Client: My target is the cell division protein SepF from Marinitenerispora sediminis: MSITDAESLNSYHTLSQGDPAIRLTKALRYSPHDYQSAVSEISIRYREGRVISIDLSKMNPHQASRLVDFCSGMAAGSHGWIYRITDHAIIITPQG

The starting design is an antibody Fv: VH: EVQLQQSGAELVKPGASVKLSCKASGYTSTGIYIYWVKQRPGQGPEWIGEILPVYGIAKFNEKFKSKATLTVDKSSSTAYIQLSSLTSEDSAVYYCSSDKFTDNGDFVAAYWGQGTTLTVSS VL: DVVMTQTPKFLLVSAGDRVTITCKASQSVGNYVAWYQQKPGQSPKLLIYYASSRYTGVPDRFTGSGYGTDFTFTISAVQAEDLAVYFCQQHYRLPLTFGGGTKLEIK

Predicted complex (target, then binder):
Amino acid sequence: MSITDAESLNSYHTLSQGDPAIRLTKALRYSPHDYQSAVSEISIRYREGRVISIDLSKMNPHQASRLVDFCSGMAAGSHGWIYRITDHAIIITPQG
Amino acid sequence: EVQLQQSGAELVKPGASVKLSCKASGYTSTGIYIYWVKQRPGQGPEWIGEILPVYGIAKFNEKFKSKATLTVDKSSSTAYIQLSSLTSEDSAVYYCSSDKFTDNGDFVAAYWGQGTTLTVSS
Amino acid sequence: DVVMTQTPKFLLVSAGDRVTITCKASQSVGNYVAWYQQKPGQSPKLLIYYASSRYTGVPDRFTGSGYGTDFTFTISAVQAEDLAVYFCQQHYRLPLTFGGGTKLEIK
């Protein structure tokens, strides 16, 4: 596990608070294996205001499909955003 | 102690629409899905689709996408399936089902309603 | 869609017999296969999930095995109360799909 991916980029980009790239480099990286744990962890961090980058590749397709729907509903209901990076990756962003 | 109580049997004419209900009690998780299965005698069951009640988001088997609409009423904890343009091919028992999380955090279809028999007859 | 081909369609056995039912998936579903029992006039009852894990309260005579595409469900010593239709289901990818069922009757 490397703690340096997001945090070292954050060190480099700490100079600009409004830069969209800085918000993405501060994102929590999360690779869930199951739906139940993912819903719990993501809900907690999202309510804390964290941007979360989610790697779906370790979940079976059915669980992944359900998790994406949950995250979409949570973002829509809280006026946040959800972005699809690939078939296996999404980013969710709370309003602020 | 999740329980799923479905509406009673329906006898309808071809071309009509029908709305079947599935009242859920005893569940407390906001991430639980409810899904629907069609079962005709002598044929295997068919998954129609599923809905996430907390947000009202539904997904469908492509075979049923133009036939079925899934909705929820969160205040009464009731899920609905509406079937349109009915033909004799729609005559079946319709089940709602819901999941229990396993110790591994995955889903198993542990909870089933009693089924609703739909008969489409001239 | 993943096609689940279940065999046999019908079994007539004596109490105490060993019963074996198979399902073959048209593509790999890992171990995401469930087995259900449906007694006459009743809704389905979950027996096995993850191909081989018994659900709570399911007697030891019901077992499952398999991975990938080939799955087996076994009743080691059939009892009269086991009269039912049994069917498999993959829950790996949408749409979820079921086998055609196996009707088990006891002499």

How does it sit?

Consultant: Every structure and binding outcome here comes from computation rather than measurement. Numbering is sequential along each chain.

The Fv covers a mostly helical patch. Heavy-chain Glu50 and Asp99 form salt bridges with target Arg66, and heavy-chain Tyr33 lies against it. CDR-H2 covers target Asp69, Phe70, Gly73 and Met74, while CDR-H1 and CDR-H3 reach the area of target Tyr35 and Gln36. The light chain meets target Asn60, Pro61 and His62.

Client: In CDR-H3, heavy-chain Gly105 shares a backbone hydrogen bond with target Gln36. Is binding impaired by Gly105→Glu?

Consultant: Not at all; predicted binding is enhanced, and this becomes the working design. The glutamate only grazes target Asp34, and the backbone bond disappears, along with a hydrogen bond from heavy-chain Asp106 to target Gln63. The contacts don't explain the gain.

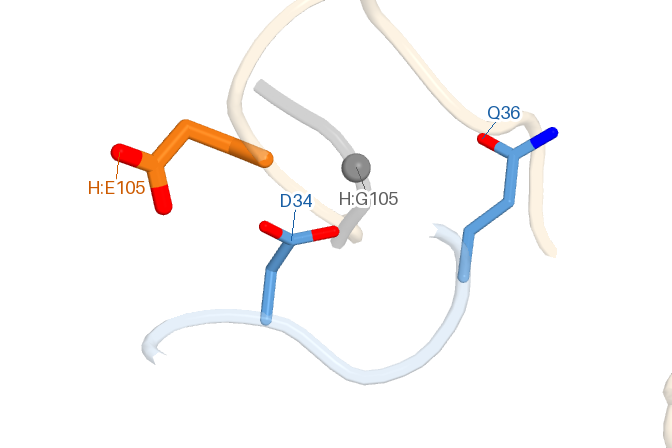
Heavy-chain Gly105→Glu, with the old residue gray, the new one orange, and target Asp34 and Gln36 blue. Only one of the repeated predictions is pictured each time, with dashes for its possible hydrogen bonds; the text goes by what most predictions agree on, which may be fewer bonds.

Client: In CDR-H1, Gly31 hydrogen-bonds through its backbone to target Tyr35, while Tyr33 touches target Tyr35 and Arg66 and bonds to the arginine's backbone. Is heavy-chain Gly31→Lys/Tyr33→Trp bad news for binding?

Consultant: Yes, the prediction is bad news. Lysine adds contacts with target Val39, Ser40 and Phe70. Tryptophan reaches target Asp69 and hydrogen-bonds to Tyr35 instead of Arg66. Losing the original bond may outweigh the additions, though neither mutation is isolated.

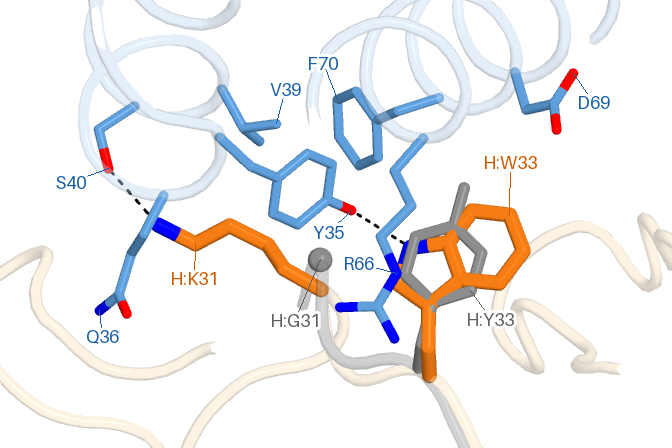
Heavy-chain Gly31→Lys/Tyr33→Trp with target Tyr35, Val39, Ser40, Arg66, Asp69 and Phe70.

Client: In CDR-H3, Asp99 pairs with target Arg66 and Phe101 rests on target Gln36. Would heavy-chain Asp99→Ala/Phe101→Leu hurt the binder's grip?

Consultant: Yes, it is expected to weaken binding greatly. Alanine makes no lasting contact, and leucine hardly reaches Gln36. The lost salt bridge is a likely cause, possibly compounded by poorer packing.

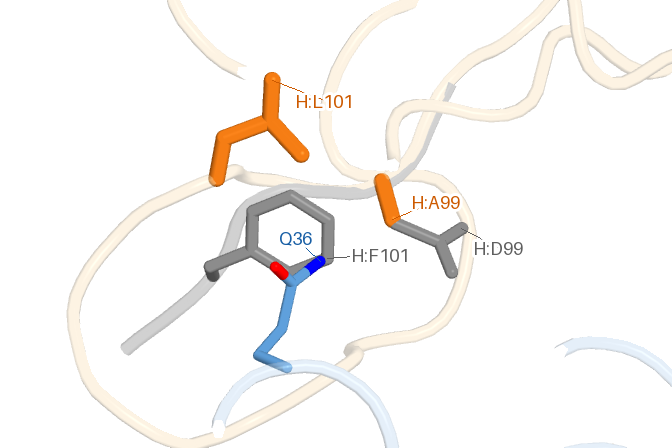
Heavy-chain Asp99→Ala/Phe101→Leu near target Gln36, with the old binder overlaid on the new pose.

Client: Heavy-chain Tyr55, in CDR-H2, covers target Phe70, Gly73 and Met74, and heavy-chain Gly31 bonds to target Tyr35. Explain what Gly31→Ser/Tyr55→Arg does to binding.

Consultant: It severely impairs predicted binding. No reliable pose emerges, so new contacts can't be read. A charged arginine plausibly suits that nonpolar patch poorly, but the serine may contribute.

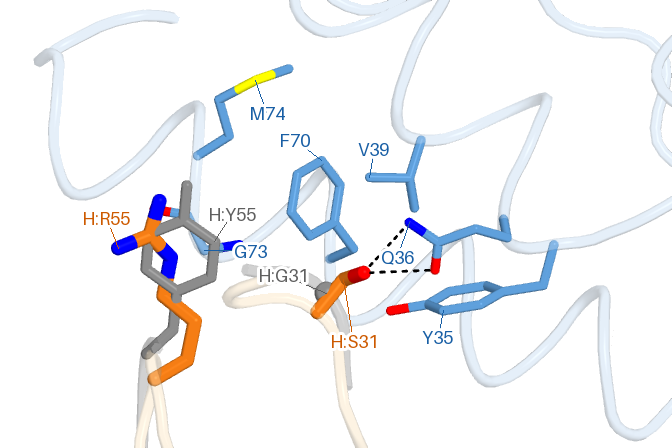
Heavy-chain Gly31→Ser/Tyr55→Arg with target Tyr35, Gln36, Phe70, Gly73 and Met74.

Client: Heavy-chain Tyr55 covers that patch, and light-chain Leu94, in CDR-L3, touches target His62. Does heavy-chain Tyr55→Ala/light-chain Leu94→Thr enhance binding?

Consultant: No, it reduces modelled binding. Threonine still meets His62, but alanine only brushes target Gly73. That points to the missing ring, which covered hydrophobic surface a methyl group cannot reach.

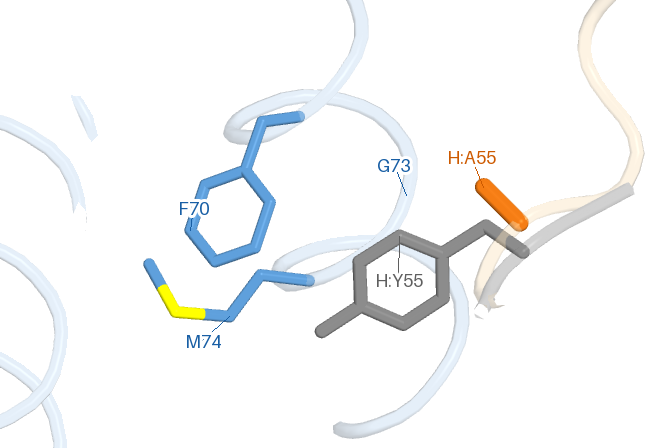
Heavy-chain Tyr55→Ala with target Phe70, Gly73 and Met74.

Client: Heavy-chain Ile57, in CDR-H2, leans on target Asp69, while heavy-chain Asn104, in CDR-H3, has no stable contact. Is binding impaired by Ile57→Arg/Asn104→Asp?

Consultant: Yes, it is predicted to be impaired. Arginine keeps the packing and adds a hydrogen bond to Asp69's backbone, without a salt bridge, and the new aspartate stays unengaged. These contacts leave the loss unexplained.

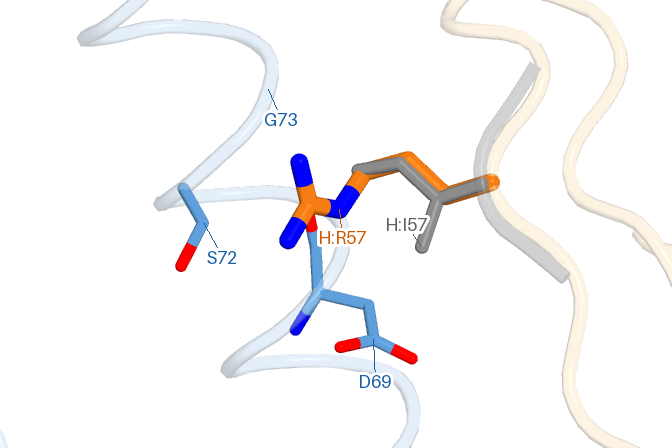
Heavy-chain Ile57→Arg with target Asp69, Ser72 and Gly73.

Client: Heavy-chain Tyr33 holds target Tyr35 and Arg66, and light-chain Tyr32, in CDR-L1, touches target Asn60. Is heavy-chain Tyr33→Glu/light-chain Tyr32→Thr bad news?

Consultant: Yes, it's bad news for computed binding. Glutamate forms a salt bridge with Arg66 but leaves Tyr35, and threonine scarcely meets Asn60. The pose shifts, costing heavy-chain Asp99 its salt bridge and Gly31 its hydrogen bond. The new charge pair may simply displace an existing one.

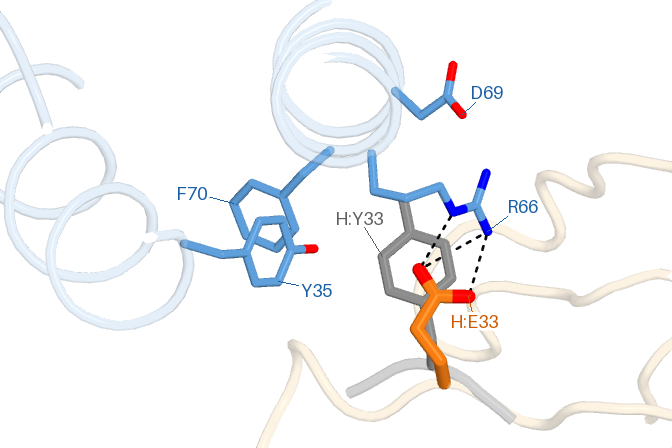
Heavy-chain Tyr33→Glu with target Tyr35, Arg66, Asp69 and Phe70.

Client: Heavy-chain Tyr55 lies on the target's Phe70 patch, and heavy-chain Asp106, in CDR-H3, sits near the like charge of target Asp34. Would Tyr55→Asn/Asp106→Thr hurt the grip?

Consultant: Yes, the predicted grip weakens. Asparagine touches target Gly73 and bonds to Asp69's backbone, but abandons Phe70 and Met74. Threonine makes no persistent contact. Any relief from repulsion seems too small to repay the lost packing.

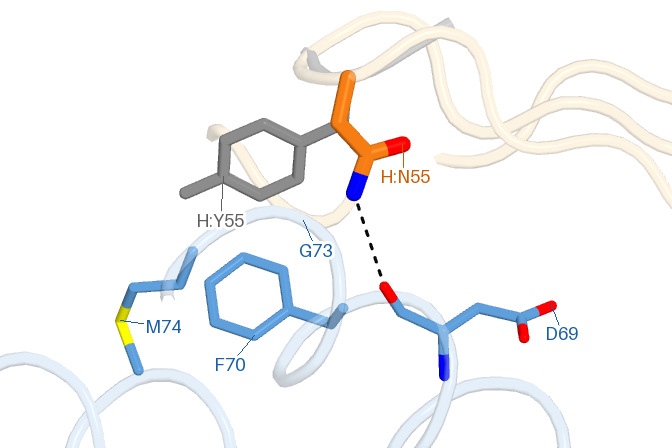
Heavy-chain Tyr55→Asn with target Asp69, Phe70, Gly73 and Met74.

Client: Heavy-chain Tyr33 combines packing against target Tyr35 and Arg66 with a bond to Arg66's backbone. Explain what Tyr33→His does.

Consultant: It sharply impairs modelled binding. Histidine still touches both residues but loses the hydrogen bond, probably because it cannot reach as far as tyrosine's hydroxyl.

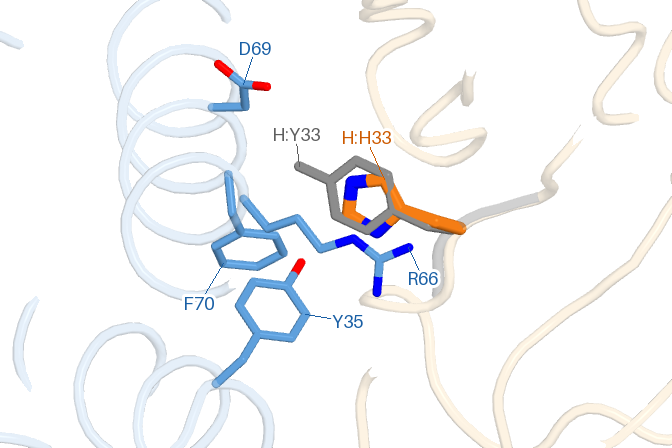
Heavy-chain Tyr33→His with target Tyr35, Arg66, Asp69 and Phe70.

Client: Heavy-chain Asp99 forms a salt bridge with target Arg66. Does Asp99→Glu enhance binding?

Consultant: No, predicted binding falls steeply. The salt bridge survives, so the contacts offer no explanation. Perhaps the extra methylene strains the fit at the base of CDR-H3.

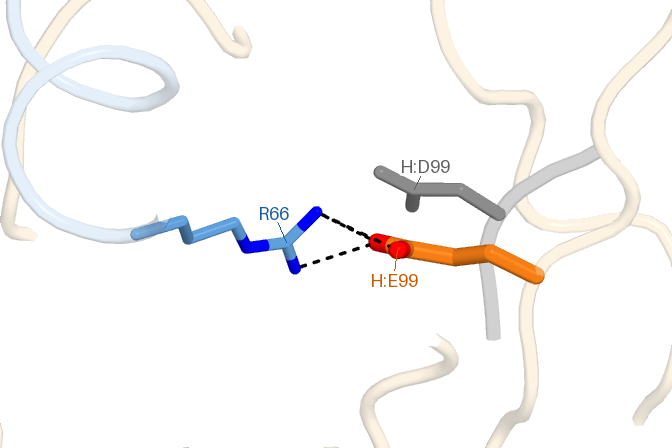
Heavy-chain Asp99→Glu with target Arg66.

Client: Back to heavy-chain Tyr55, over target Phe70, Gly73 and Met74. Is binding impaired by Tyr55→Asn alone?

Consultant: Yes, heavily, in the prediction. Again asparagine keeps Gly73 and bonds to the backbone of target Asp69, apparently a poor trade for aromatic packing. The milder loss alongside heavy-chain Asp106→Thr suggests that removing that acid helped there.

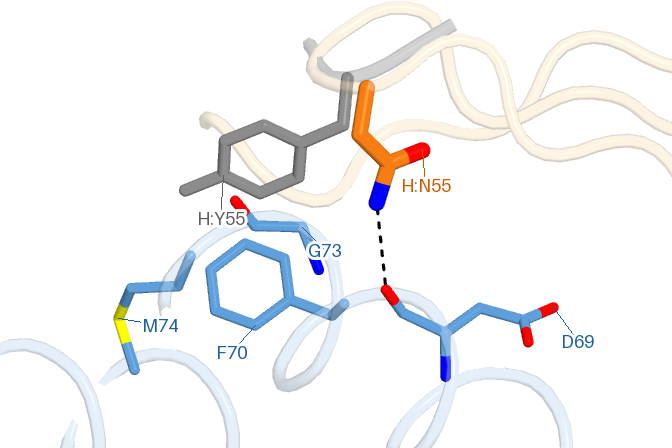
Heavy-chain Tyr55→Asn with target Asp69, Phe70, Gly73 and Met74.

Client: Heavy-chain Tyr35, in CDR-H1, grazes target Arg66. Light-chain Tyr92, in CDR-L3, rests on target Asn60 and Pro61 and bonds backbone to backbone with His62. Is heavy-chain Tyr35→Asn/light-chain Tyr92→Phe bad news?

Consultant: No, it's good news for predicted binding, and both mutations join the working design. Asparagine still grazes Arg66, and phenylalanine keeps the same contacts, so the hydroxyl appears dispensable. Nothing in the contacts accounts for the gain, and neither mutation can be credited alone.

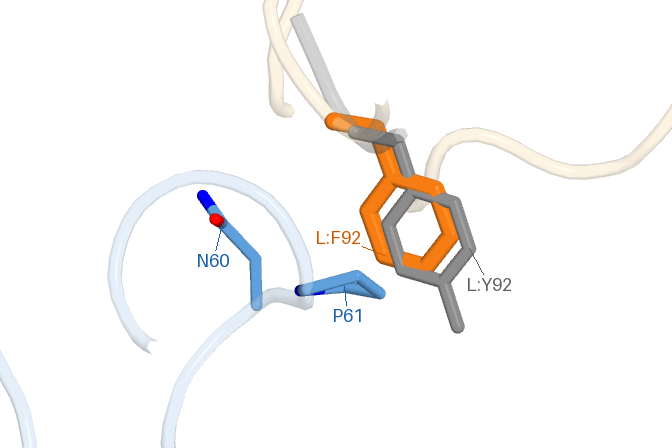
Light-chain Tyr92→Phe with target Asn60 and Pro61.

Client: Light-chain Phe92 now lies against target Asn60 and Pro61, with heavy-chain Tyr55 still on the Phe70 patch. Would heavy-chain Tyr55→Gln/light-chain Phe92→Trp hurt the grip?

Consultant: Yes, it is expected to weaken it drastically, and there is no trustworthy pose. Losing the tyrosine ring fits the earlier setbacks, although the bulkier tryptophan could also interfere.

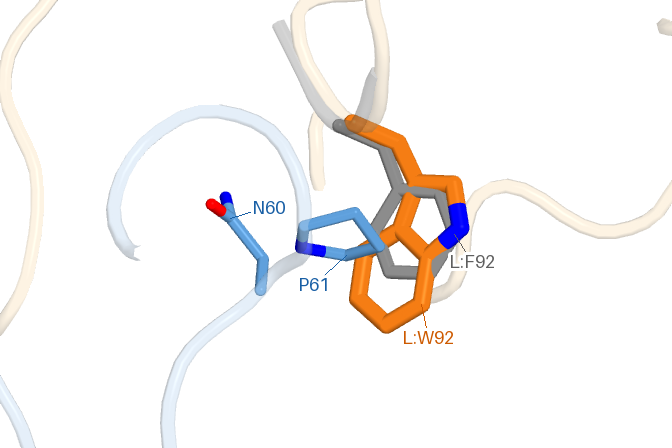
Light-chain Phe92→Trp with target Asn60 and Pro61.

Client: Heavy-chain Ser29, in CDR-H1, hydrogen-bonds to target Gln36, and light-chain Leu94 touches target His62. Explain what heavy-chain Ser29→Phe/light-chain Leu94→Met does.

Consultant: It enhances computed binding, and the working design takes both. Phenylalanine spreads across target Tyr35, Gln36 and Val39, methionine stays on His62, and heavy-chain Thr102 gains a backbone hydrogen bond to Gln36. Burying more of that helix is a plausible reason, though methionine's share is unknown.

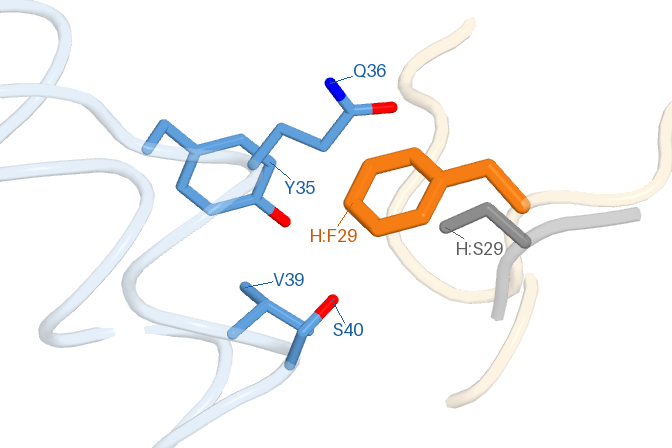
Heavy-chain Ser29→Phe with target Tyr35, Gln36, Val39 and Ser40.

Client: With heavy-chain Phe29 on that helix and light-chain Phe92 on target Asn60 and Pro61, does Phe29→Trp/Phe92→Leu enhance binding?

Consultant: No, it reduces predicted binding. Both replacements keep their partners, but heavy-chain Thr102 loses its bond to target Gln36, and light-chain Arg93 leaves Pro61. The altered shapes may unsettle neighbouring contacts.

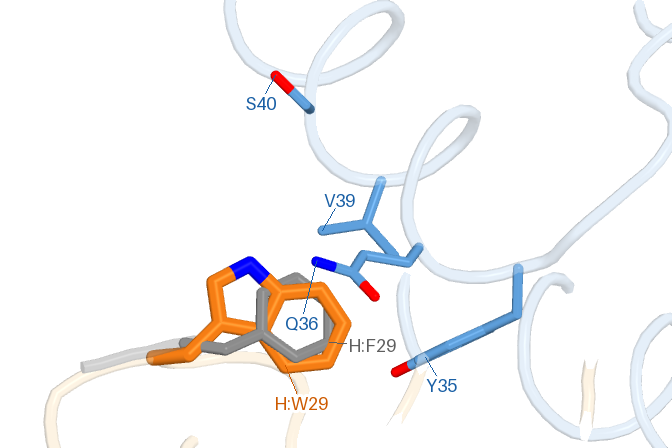
Heavy-chain Phe29→Trp with target Tyr35, Gln36, Val39 and Ser40.

Client: Heavy-chain Ile57 meets target Asp69, and heavy-chain Glu105 now just brushes target Gln36. Is binding impaired by Ile57→Leu/Glu105→Gln?

Consultant: No, modelled binding is roughly preserved, and the working design stays unchanged. Leucine still meets Asp69, glutamine has no lasting contact, and heavy-chain Lys59 gains a hydrogen bond to target Ser65. The glutamate's charge seems inessential.

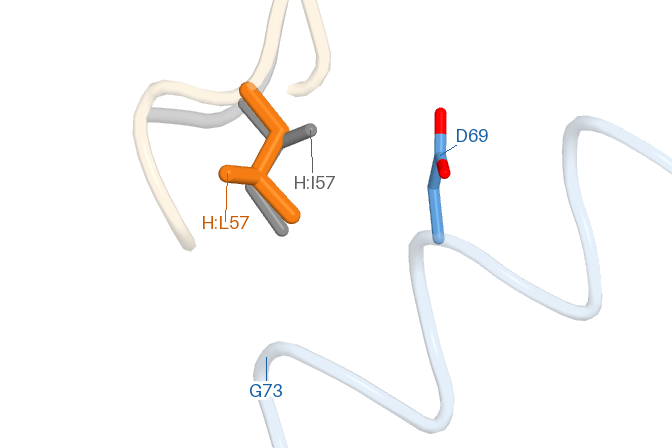
Heavy-chain Ile57→Leu with target Asp69 and Gly73.

Client: Heavy-chain Tyr33 still touches target Tyr35 and Arg66, bonding to the latter's backbone. Is Tyr33→Ile bad news?

Consultant: Yes, for predicted binding it is. Isoleucine stays against Arg66 but loses both the Tyr35 contact and the hydrogen bond, suggesting that hydrophobic bulk alone is insufficient.

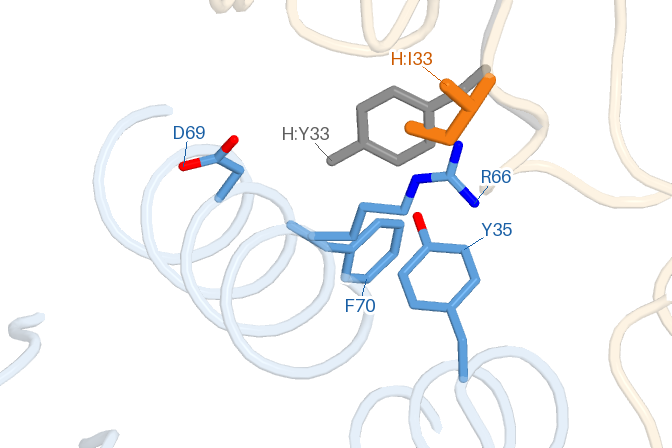
Heavy-chain Tyr33→Ile with target Tyr35, Arg66, Asp69 and Phe70.

Client: Heavy-chain Tyr55 covers target Phe70, Gly73 and Met74, and light-chain Tyr32 meets target Asn60. Would heavy-chain Tyr55→Asp/light-chain Tyr32→Phe hurt the grip?

Consultant: Yes, the computed grip is far weaker, with no dependable pose. A short, charged side chain facing nonpolar surface is the likelier culprit, but the light-chain mutation isn't tested separately.

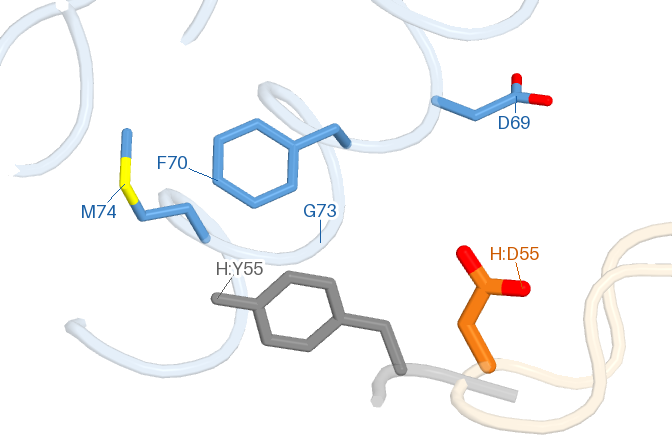
Heavy-chain Tyr55→Asp with target Asp69, Phe70, Gly73 and Met74.

Client: Which design comes out best overall?

Consultant: The one carrying heavy-chain Ser29→Phe/Tyr35→Asn/Gly105→Glu and light-chain Tyr92→Phe/Leu94→Met. It is predicted to bind far better than the start, with a confidently modelled interface.

Its sequence is: VH: EVQLQQSGAELVKPGASVKLSCKASGYTFTGIYINWVKQRPGQGPEWIGEILPVYGIAKFNEKFKSKATLTVDKSSSTAYIQLSSLTSEDSAVYYCSSDKFTDNEDFVAAYWGQGTTLTVSS VL: DVVMTQTPKFLLVSAGDRVTITCKASQSVGNYVAWYQQKPGQSPKLLIYYASSRYTGVPDRFTGSGYGTDFTFTISAVQAEDLAVYFCQQHFRMPLTFGGGTKLEIK

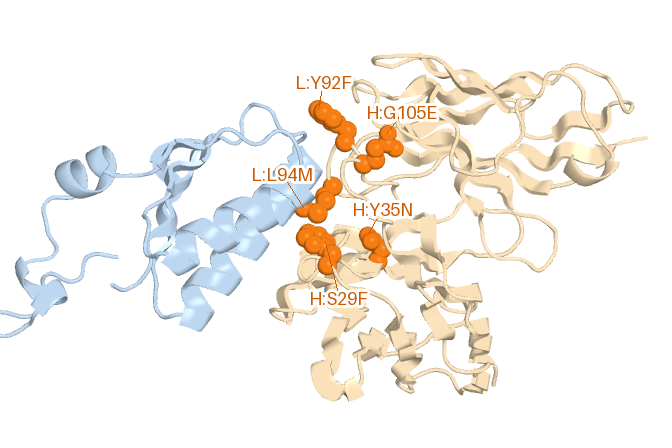
The whole final complex, with the target pale blue, the binder pale orange and side chains that differ from the start as orange spheres.

Client: What does this target want from a binder?

Consultant: Around target Arg66, the predictions favor two acids, heavy-chain Glu50 and Asp99, together with heavy-chain Tyr33. Position 99 wants the short aspartate, since even glutamate fares badly. Position 33 wants tyrosine's ring and hydroxyl: every replacement tried loses the bond to the arginine's backbone.

They also favor aromatic cover on either side, with heavy-chain Tyr55 over target Phe70, Gly73 and Met74, and probably heavy-chain Phe29 over target Tyr35, Gln36 and Val39. Light-chain Phe92 and Met94 supply nonpolar packing along target Asn60 to His62, though their support comes from paired mutations. Heavy-chain positions 57 and 105 appear to tolerate conservative changes.

The predictions argue against small or polar nonaromatic replacements at heavy-chain position 55, and against trading established packing for an extra hydrogen bond or salt bridge.